Interviewer: The target is venom allergen 5-like, from Venturia canescens.

Target sequence: MEKCLFRFALIASLISLGLAQEEAFCHLPSCKDAPHTLCIYPFLKPSPACGKIISSGLTQKEVDGIVALHNKLRKKVASGQEKRGHPGPQPGAKHMPDLTWSNDLTAVAQTWALQCINKHDACKNLPQYYVGQNLNWGSAGGPYDIPLSMLVQVWYDEVKHVNPKIVKKYHLKKEYAHYTQMVWAKTTEIGCGLVRYTRNNGEDYEIFLVCNYGPGGNVDTEPMYEVK

Starting binder: MAVKNGIYVLPLQNVDGEAETFFGMSADDLRKHFRKVVEREFPGQEEVLEKLEELLEAIEKSPEEAEKALEKLNKAPVKAEKEQ

Structure prediction before any mutation:
Amino acid sequence: MEKCLFRFALIASLISLGLAQEEAFCHLPSCKDAPHTLCIYPFLKPSPACGKIISSGLTQKEVDGIVALHNKLRKKVASGQEKRGHPGPQPGAKHMPDLTWSNDLTAVAQTWALQCINKHDACKNLPQYYVGQNLNWGSAGGPYDIPLSMLVQVWYDEVKHVNPKIVKKYHLKKEYAHYTQMVWAKTTEIGCGLVRYTRNNGEDYEIFLVCNYGPGGNVDTEPMYEVK
Amino acid sequence: MAVKNGIYVLPLQNVDGEAETFFGMSADDLRKHFRKVVEREFPGQEEVLEKLEELLEAIEKSPEEAEKALEKLNKAPVKAEKEQ
């Protein structure tokens, strides 16, 4: 009787977890007809498209590094110290809060990262807000130790394309969309997924970083941040 | 092309605007890897391969020439046509 009860409880727990995940995201109203990543993909299961997985997920040190770099760059912009642009400089901000890490944004980002497709997933929203996303697919000819800060800096360096006039009334363009999400004042949370893998019989060493942002930024006509 | 901590970086965007970033431990290492990837991914795409050769030549000359060639490549749309 005790063995049967113990097995029953374990099986029920695994089934309950799967059902809760499906219900939370398969009928999310903000997704409308778009399939949610957590609804259509196995939780944290890699796609064959990844080839051979080297590593999956972020370490706590990597998490802390991504958050610290975002907040350093947000402070740089907010204090009026970003001199680049088309033309520079970028205006300072009245209020640019630090981002905090979200495990929920991370769960969606990591599940998507494990598909190894350098595209946005169709819906990655949380029940409380729409979610924005930055992607970086990296490739090298060897197993080099590439700092994640380089991948994040690639997004930020798009600031060189930004006309400061868009700060007060946003207009989306591909050339700077990664940067503008990073410094979007109304965004308060970030969560990222990471996968490192090889393709083509170990000739290509690939890295795929997915960062989800909530509330999502890059909303046309809204300000990126309130100018100081 | 940027160099950080002895790592050469080539930051590109695909036609959808998603970042595709190439890395190497030297200009030659990055050039060899990037060429191999482009030739495998874009067989028969003459315009893409031509601009690739221009960038690869600029990388071997100087950081300034590489930056100029990269800006030209980043401004030019990359045709992702598959005529197979």

None of these binders has been made or tested; structures and outcomes alike are computed.

Would F22Y/D29L make the binder better?

Designer: Binder Phe22 rests on target Trp137 and Ser139, while Asp29 hydrogen-bonds to target Tyr144. Probably not; it looks far worse, with no reliable binding pose. Leucine cannot make that hydrogen bond, though either mutation could be responsible.

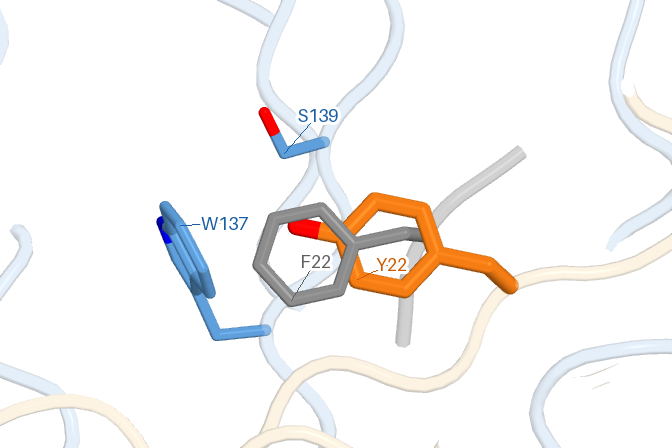
F22Y overlaid on the baseline pose near Trp137 and Ser139, with the old side chain gray, the new orange and target residues blue. Throughout, dashed lines are the polar contacts of just the one model drawn; a bond that most other predictions lack is treated as absent in the text.

Interviewer: How would you classify N5R/E20D?

Designer: Binder Asn5 grazes target Pro147, and Glu20 lies against target Trp137. The variant is predicted to be strongly affinity-reducing, with no convincing placement. The shorter aspartate may cover the indole ring poorly.

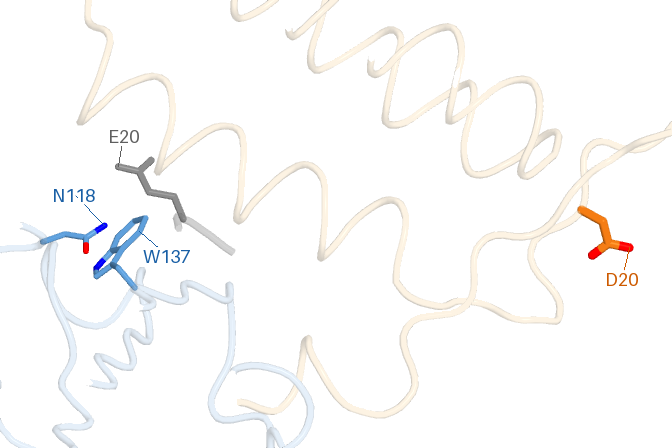
E20D overlaid on the baseline pose near target Asn118 and Trp137.

Interviewer: Is K4D/F23Y predicted to bind less well than the baseline?

Designer: Binder Lys4 touches target Met150. Phe23 pairs its backbone with target Ser139 and nestles against Ile146, Met150 and Leu151. Yes, far less well in the prediction, which finds no dependable pose. A hydroxyl may suit that greasy patch badly, but the charge reversal could also matter.

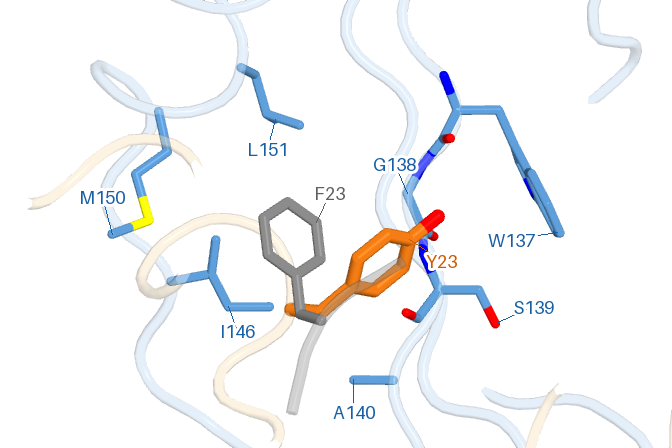
F23Y overlaid on the baseline pose near target Ile146, Met150 and Leu151.

Interviewer: What happens to predicted binding with Q13G/K36A?

Designer: Binder Gln13 hydrogen-bonds to target Glu158 and the Lys174 backbone; Lys36 only brushes target Glu203. Binding likely falls sharply, and the pose becomes uncertain. Glycine has no side chain for those bonds and may loosen its strand.

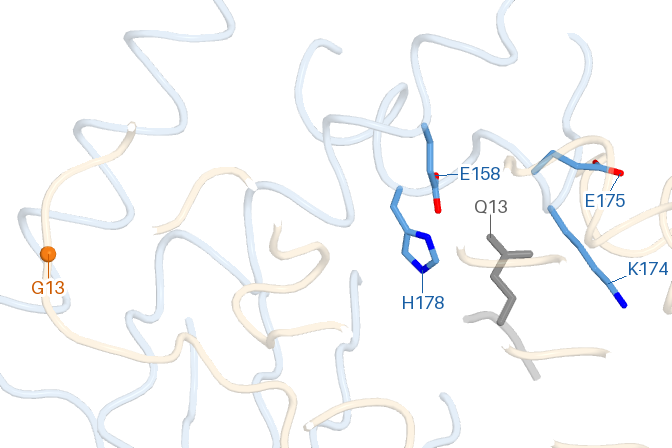
Q13G overlaid on the baseline pose near target Glu158 and Lys174.

Interviewer: Which way does K4P/I7L move modelled binding?

Designer: Both binder residues, on neighboring strands, lean on target Met150. Steeply downward, by prediction, with no trustworthy pose. Proline removes a backbone hydrogen-bond donor and leucine favors strands less than isoleucine, so the sheet may suffer.

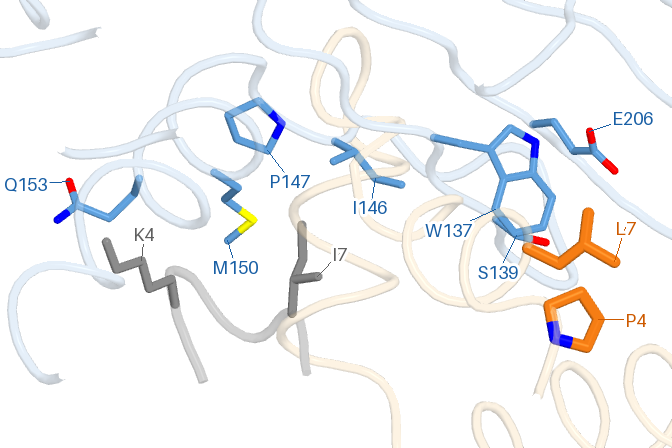
K4P/I7L overlaid on the baseline pose near target Pro147 and Met150.

Interviewer: Does V15K/M25K leave the computed affinity intact?

Designer: Both sit in binder loops, Val15 bonding through its backbone to target Lys174 and Met25 touching target Tyr144. Predicted affinity actually increases, and this becomes the baseline. The lysines keep the same contacts, so the gain is unexplained, though they may suit exposed loops better than hydrophobic residues.

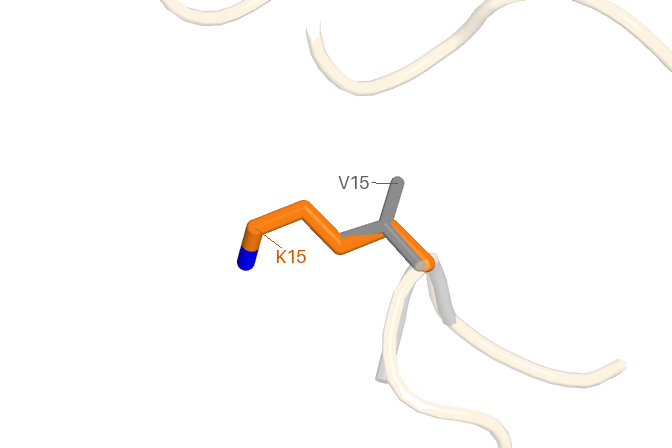
V15K, with no target residue close enough to draw.

Interviewer: Would F22Y/H33L improve on that?

Designer: Binder Phe22 sits on target Trp137 and Ser139. His33, in the binder's first helix, hydrogen-bonds to target Ser139 and the Ala140 backbone. Probably not; it looks far worse. Tyr22 keeps its contacts, but Leu33 merely touches Ser139 and Ala140. Binder Lys36 gains a salt bridge to target Asp204, while packing on target Tyr144 and Asn200 is lost. I suspect the missing histidine bonds, although F22Y has now featured in two setbacks.

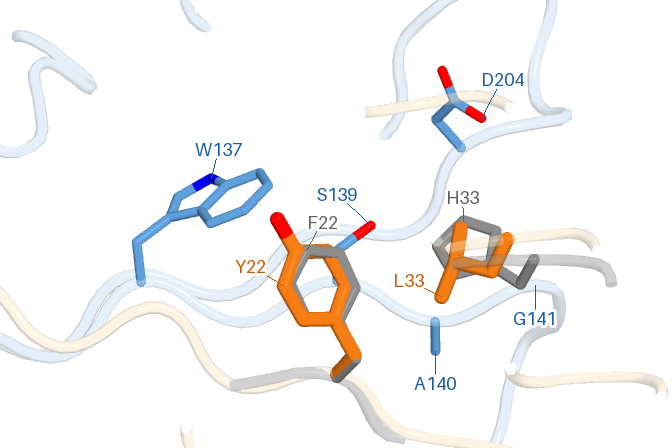
F22Y/H33L near target Trp137, Ser139, Ala140 and Asp204.

Interviewer: Is A19E/E20L enhancing, reducing or neutral?

Designer: Binder Ala19 touches target Asn136 and makes backbone bonds to Asn118 and Trp137; Glu20 lies on Trp137. Affinity-reducing, as modelled. Those contacts survive, and Glu19 reaches target Val154, but it also approaches target Glu158. Repulsion between the acids is a plausible cause.

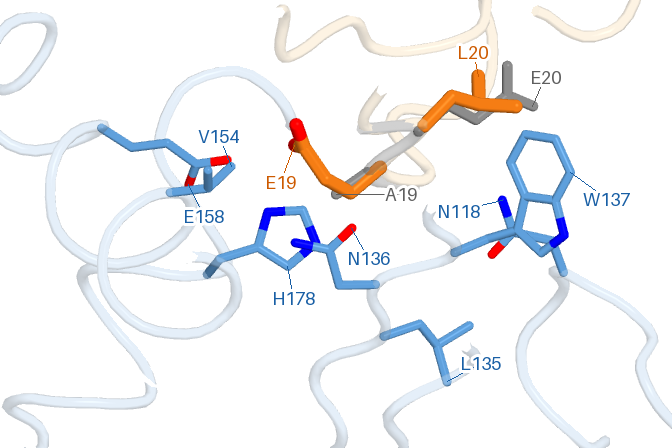
A19E/E20L near target Trp137, Val154 and Glu158.

Interviewer: Is D16P/F22L predicted to bind less well?

Designer: Binder Asp16, in a loop, skims target Lys174, and Phe22 covers target Trp137 and Ser139. Yes, it is expected to bind far less well, and no clear pose emerges. Proline may distort the loop, or leucine may replace the ring poorly.

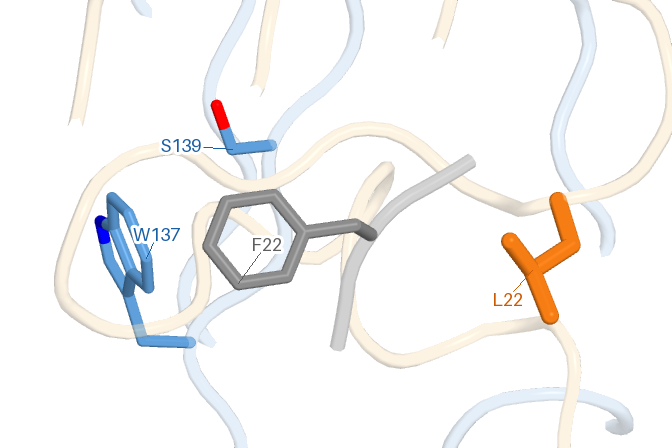
F22L overlaid on the baseline pose near target Trp137 and Ser139.

Interviewer: What happens with F22V/F23L?

Designer: These binder rings cover target Trp137 and the hydrophobic patch, respectively. Predicted binding goes down. Val22 loses Trp137 and hardly reaches Ser139. Leu23 keeps its backbone pairing, Gly138 and Ile146, but loses Met150 and Leu151, though binder Thr21 picks up the latter. Both replacements seem too small.

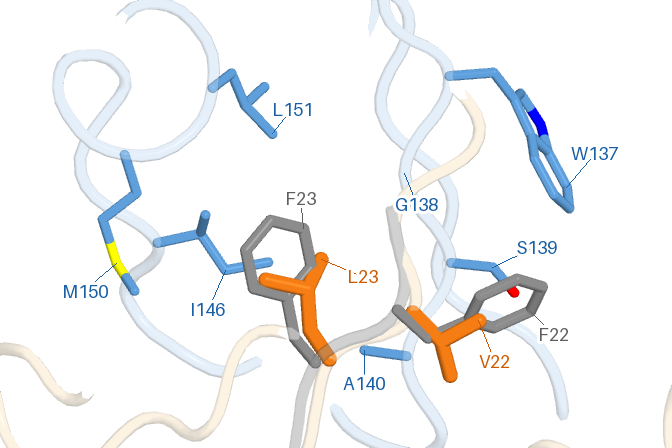
F22V/F23L near target Trp137, Ile146, Met150 and Leu151.

Interviewer: And the direction for F22L/D29V?

Designer: Binder Phe22 contacts target Trp137 and Ser139, and Asp29 bonds to target Tyr144. Sharply downward, in the prediction. Leu22 only grazes its partners, Val29 has no lasting contact, and binder His33 leaves target Asp204. Losing both a ring and a hydrogen bond probably outweighs a new contact between binder Ile7 and target Pro147.

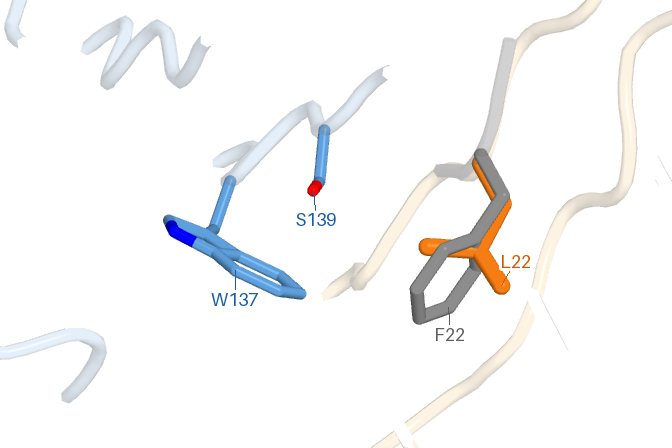
F22L near target Trp137 and Ser139.

Interviewer: Does the modelled affinity survive E18D/F23L intact?

Designer: In this baseline, binder Glu18 touches target Asn118, and Phe23 fills the hydrophobic patch. No, predicted affinity drops. Asp18 gains a hydrogen bond to target His120, but Leu23 again falls short of Met150 and Leu151. The repeat suggests that the larger ring matters, although F23L never appears alone.

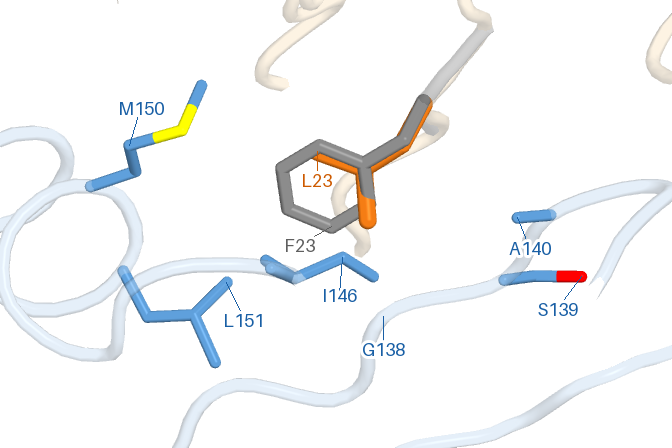
F23L near target Ile146, Met150 and Leu151.

Interviewer: Would G17S/E20D help?

Designer: Binder Gly17 lightly touches target Lys174 and His178, and Glu20 rests on Trp137. Probably not; it looks far worse, without a credible pose. Both variants carrying Asp20 lose their pose, perhaps because aspartate is short and poor in strands. Position 17 might also need glycine's flexibility.

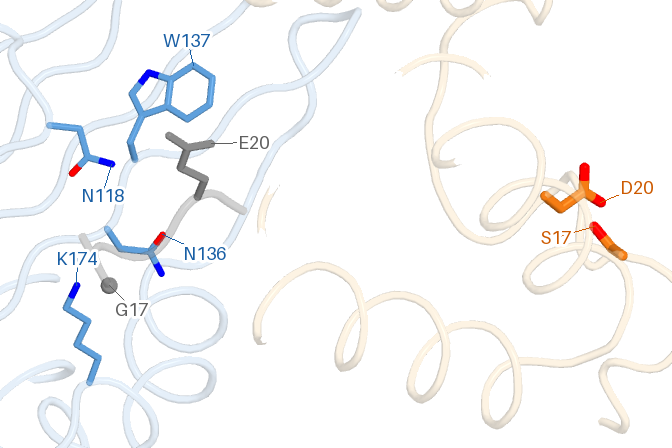
G17S/E20D overlaid on the baseline pose near target Trp137 and Lys174.

Interviewer: How do you classify D16Q/T21Y?

Designer: Binder Asp16 is marginally in touch with target Lys174. Thr21 hydrogen-bonds to target Asn136 and pairs its backbone with Trp137 and Ser139. The variant is expected to be affinity-reducing. Tyr21 keeps the pairing but trades the Asn136 bond for packing on Asn136 and Val154. Binder Gln16 and Glu18 engage target Lys174, while Pro11, Gln13 and Lys15 lose their links to target Val154, Glu158 and Lys174, respectively. The bulky ring may push the adjacent binder strand away.

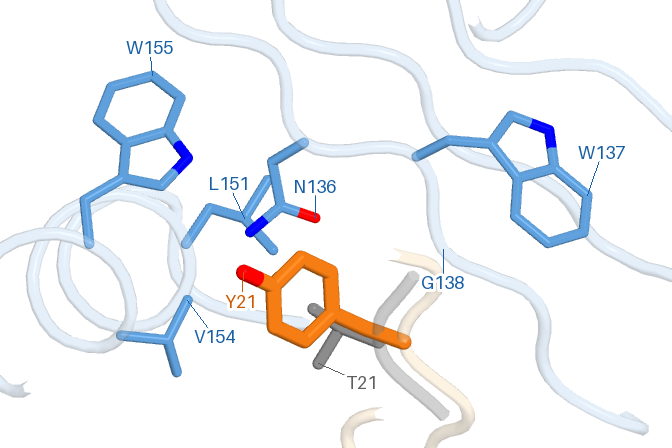
T21Y near target Asn136, Leu151 and Val154.

Interviewer: Is L52F/P77W predicted to bind less well than the baseline?

Designer: Leu52 and Pro77 lie in the binder's second and third helices, neither in steady contact with the target. No, it is predicted to bind far better, and becomes the baseline. The new residues make no steady target contact either, so contacts don't explain it. Larger aromatics or the removal of a helical proline might stabilize the fold.

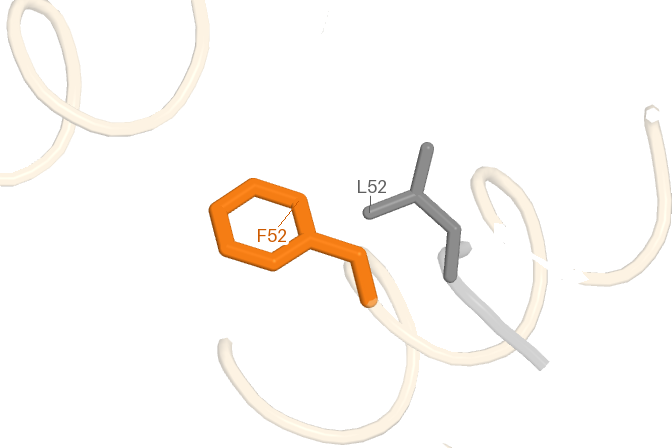
L52F, with the old binder overlaid on the new pose and no target residue close enough to draw.

Interviewer: What happens with E20I/K51L?

Designer: Binder Glu20 lies on target Trp137, while Lys51 has no stable target contact. Predicted binding stays put, so the baseline stands. Ile20 still covers Trp137, though binder Glu18 loses the contacts it now has with target His120 and Leu135. Position 20 seems to need packing more than charge.

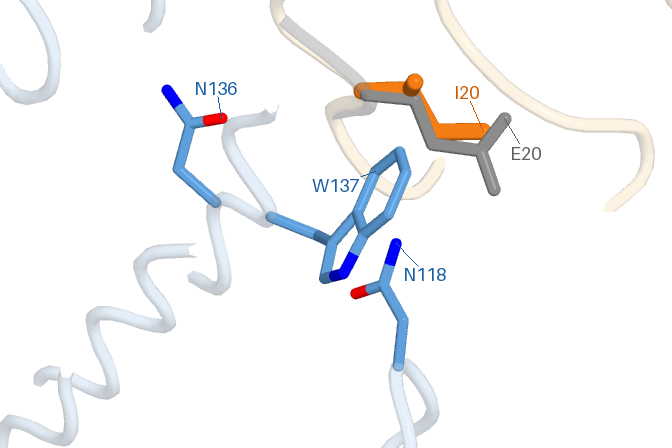
E20I near target Asn118, Asn136 and Trp137.

Interviewer: Which design comes out best?

Designer: The one carrying V15K/M25K/L52F/P77W, predicted to be far better than the start, with a confidently modelled interface.

Final binder: MAVKNGIYVLPLQNKDGEAETFFGKSADDLRKHFRKVVEREFPGQEEVLEKFEELLEAIEKSPEEAEKALEKLNKAWVKAEKEQ

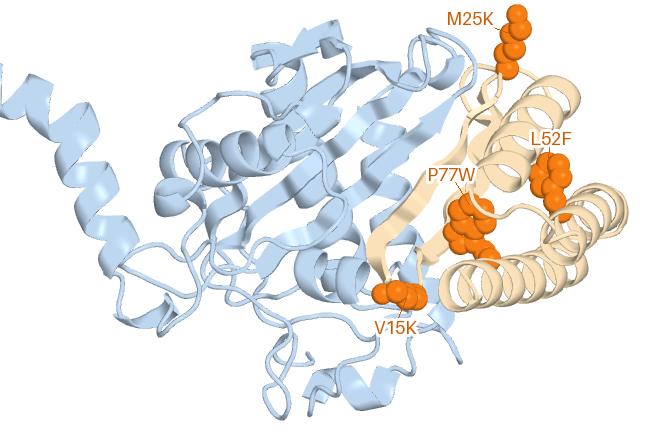
The final complex, with the target pale blue, the binder pale orange and the mutated side chains as orange spheres.

Interviewer: What does this target want from a binder?

Designer: The predictions favor a binder strand, through positions 19, 21 and 23, paired with the target's backbone at Trp137 and Ser139. Along it they prefer small Ala19 near target Glu158, compact, polar Thr21 for Asn136, and glutamate or isoleucine at 20 with Phe22 over Trp137. Phe23 reaches into target Ile146, Met150 and Leu151, with binder Lys4 and Ile7 also on Met150.

Around that strand, they favor keeping polar partners: binder Gln13 for target Glu158 and Lys174, Asp29 for Tyr144, and His33 for Ser139 and the following backbone. Binder Arg40 retains a salt bridge to target Asp204. Lysines at 15 and 25 are favored together, as are Phe52 and Trp77 away from the interface.

They discourage acid at 19, aspartate at 20, bulk at 21, replacing either interface phenylalanine, stripping those polar partners, and proline at 4 or 16. Every mutation comes in a pair, so each individual preference remains an inference.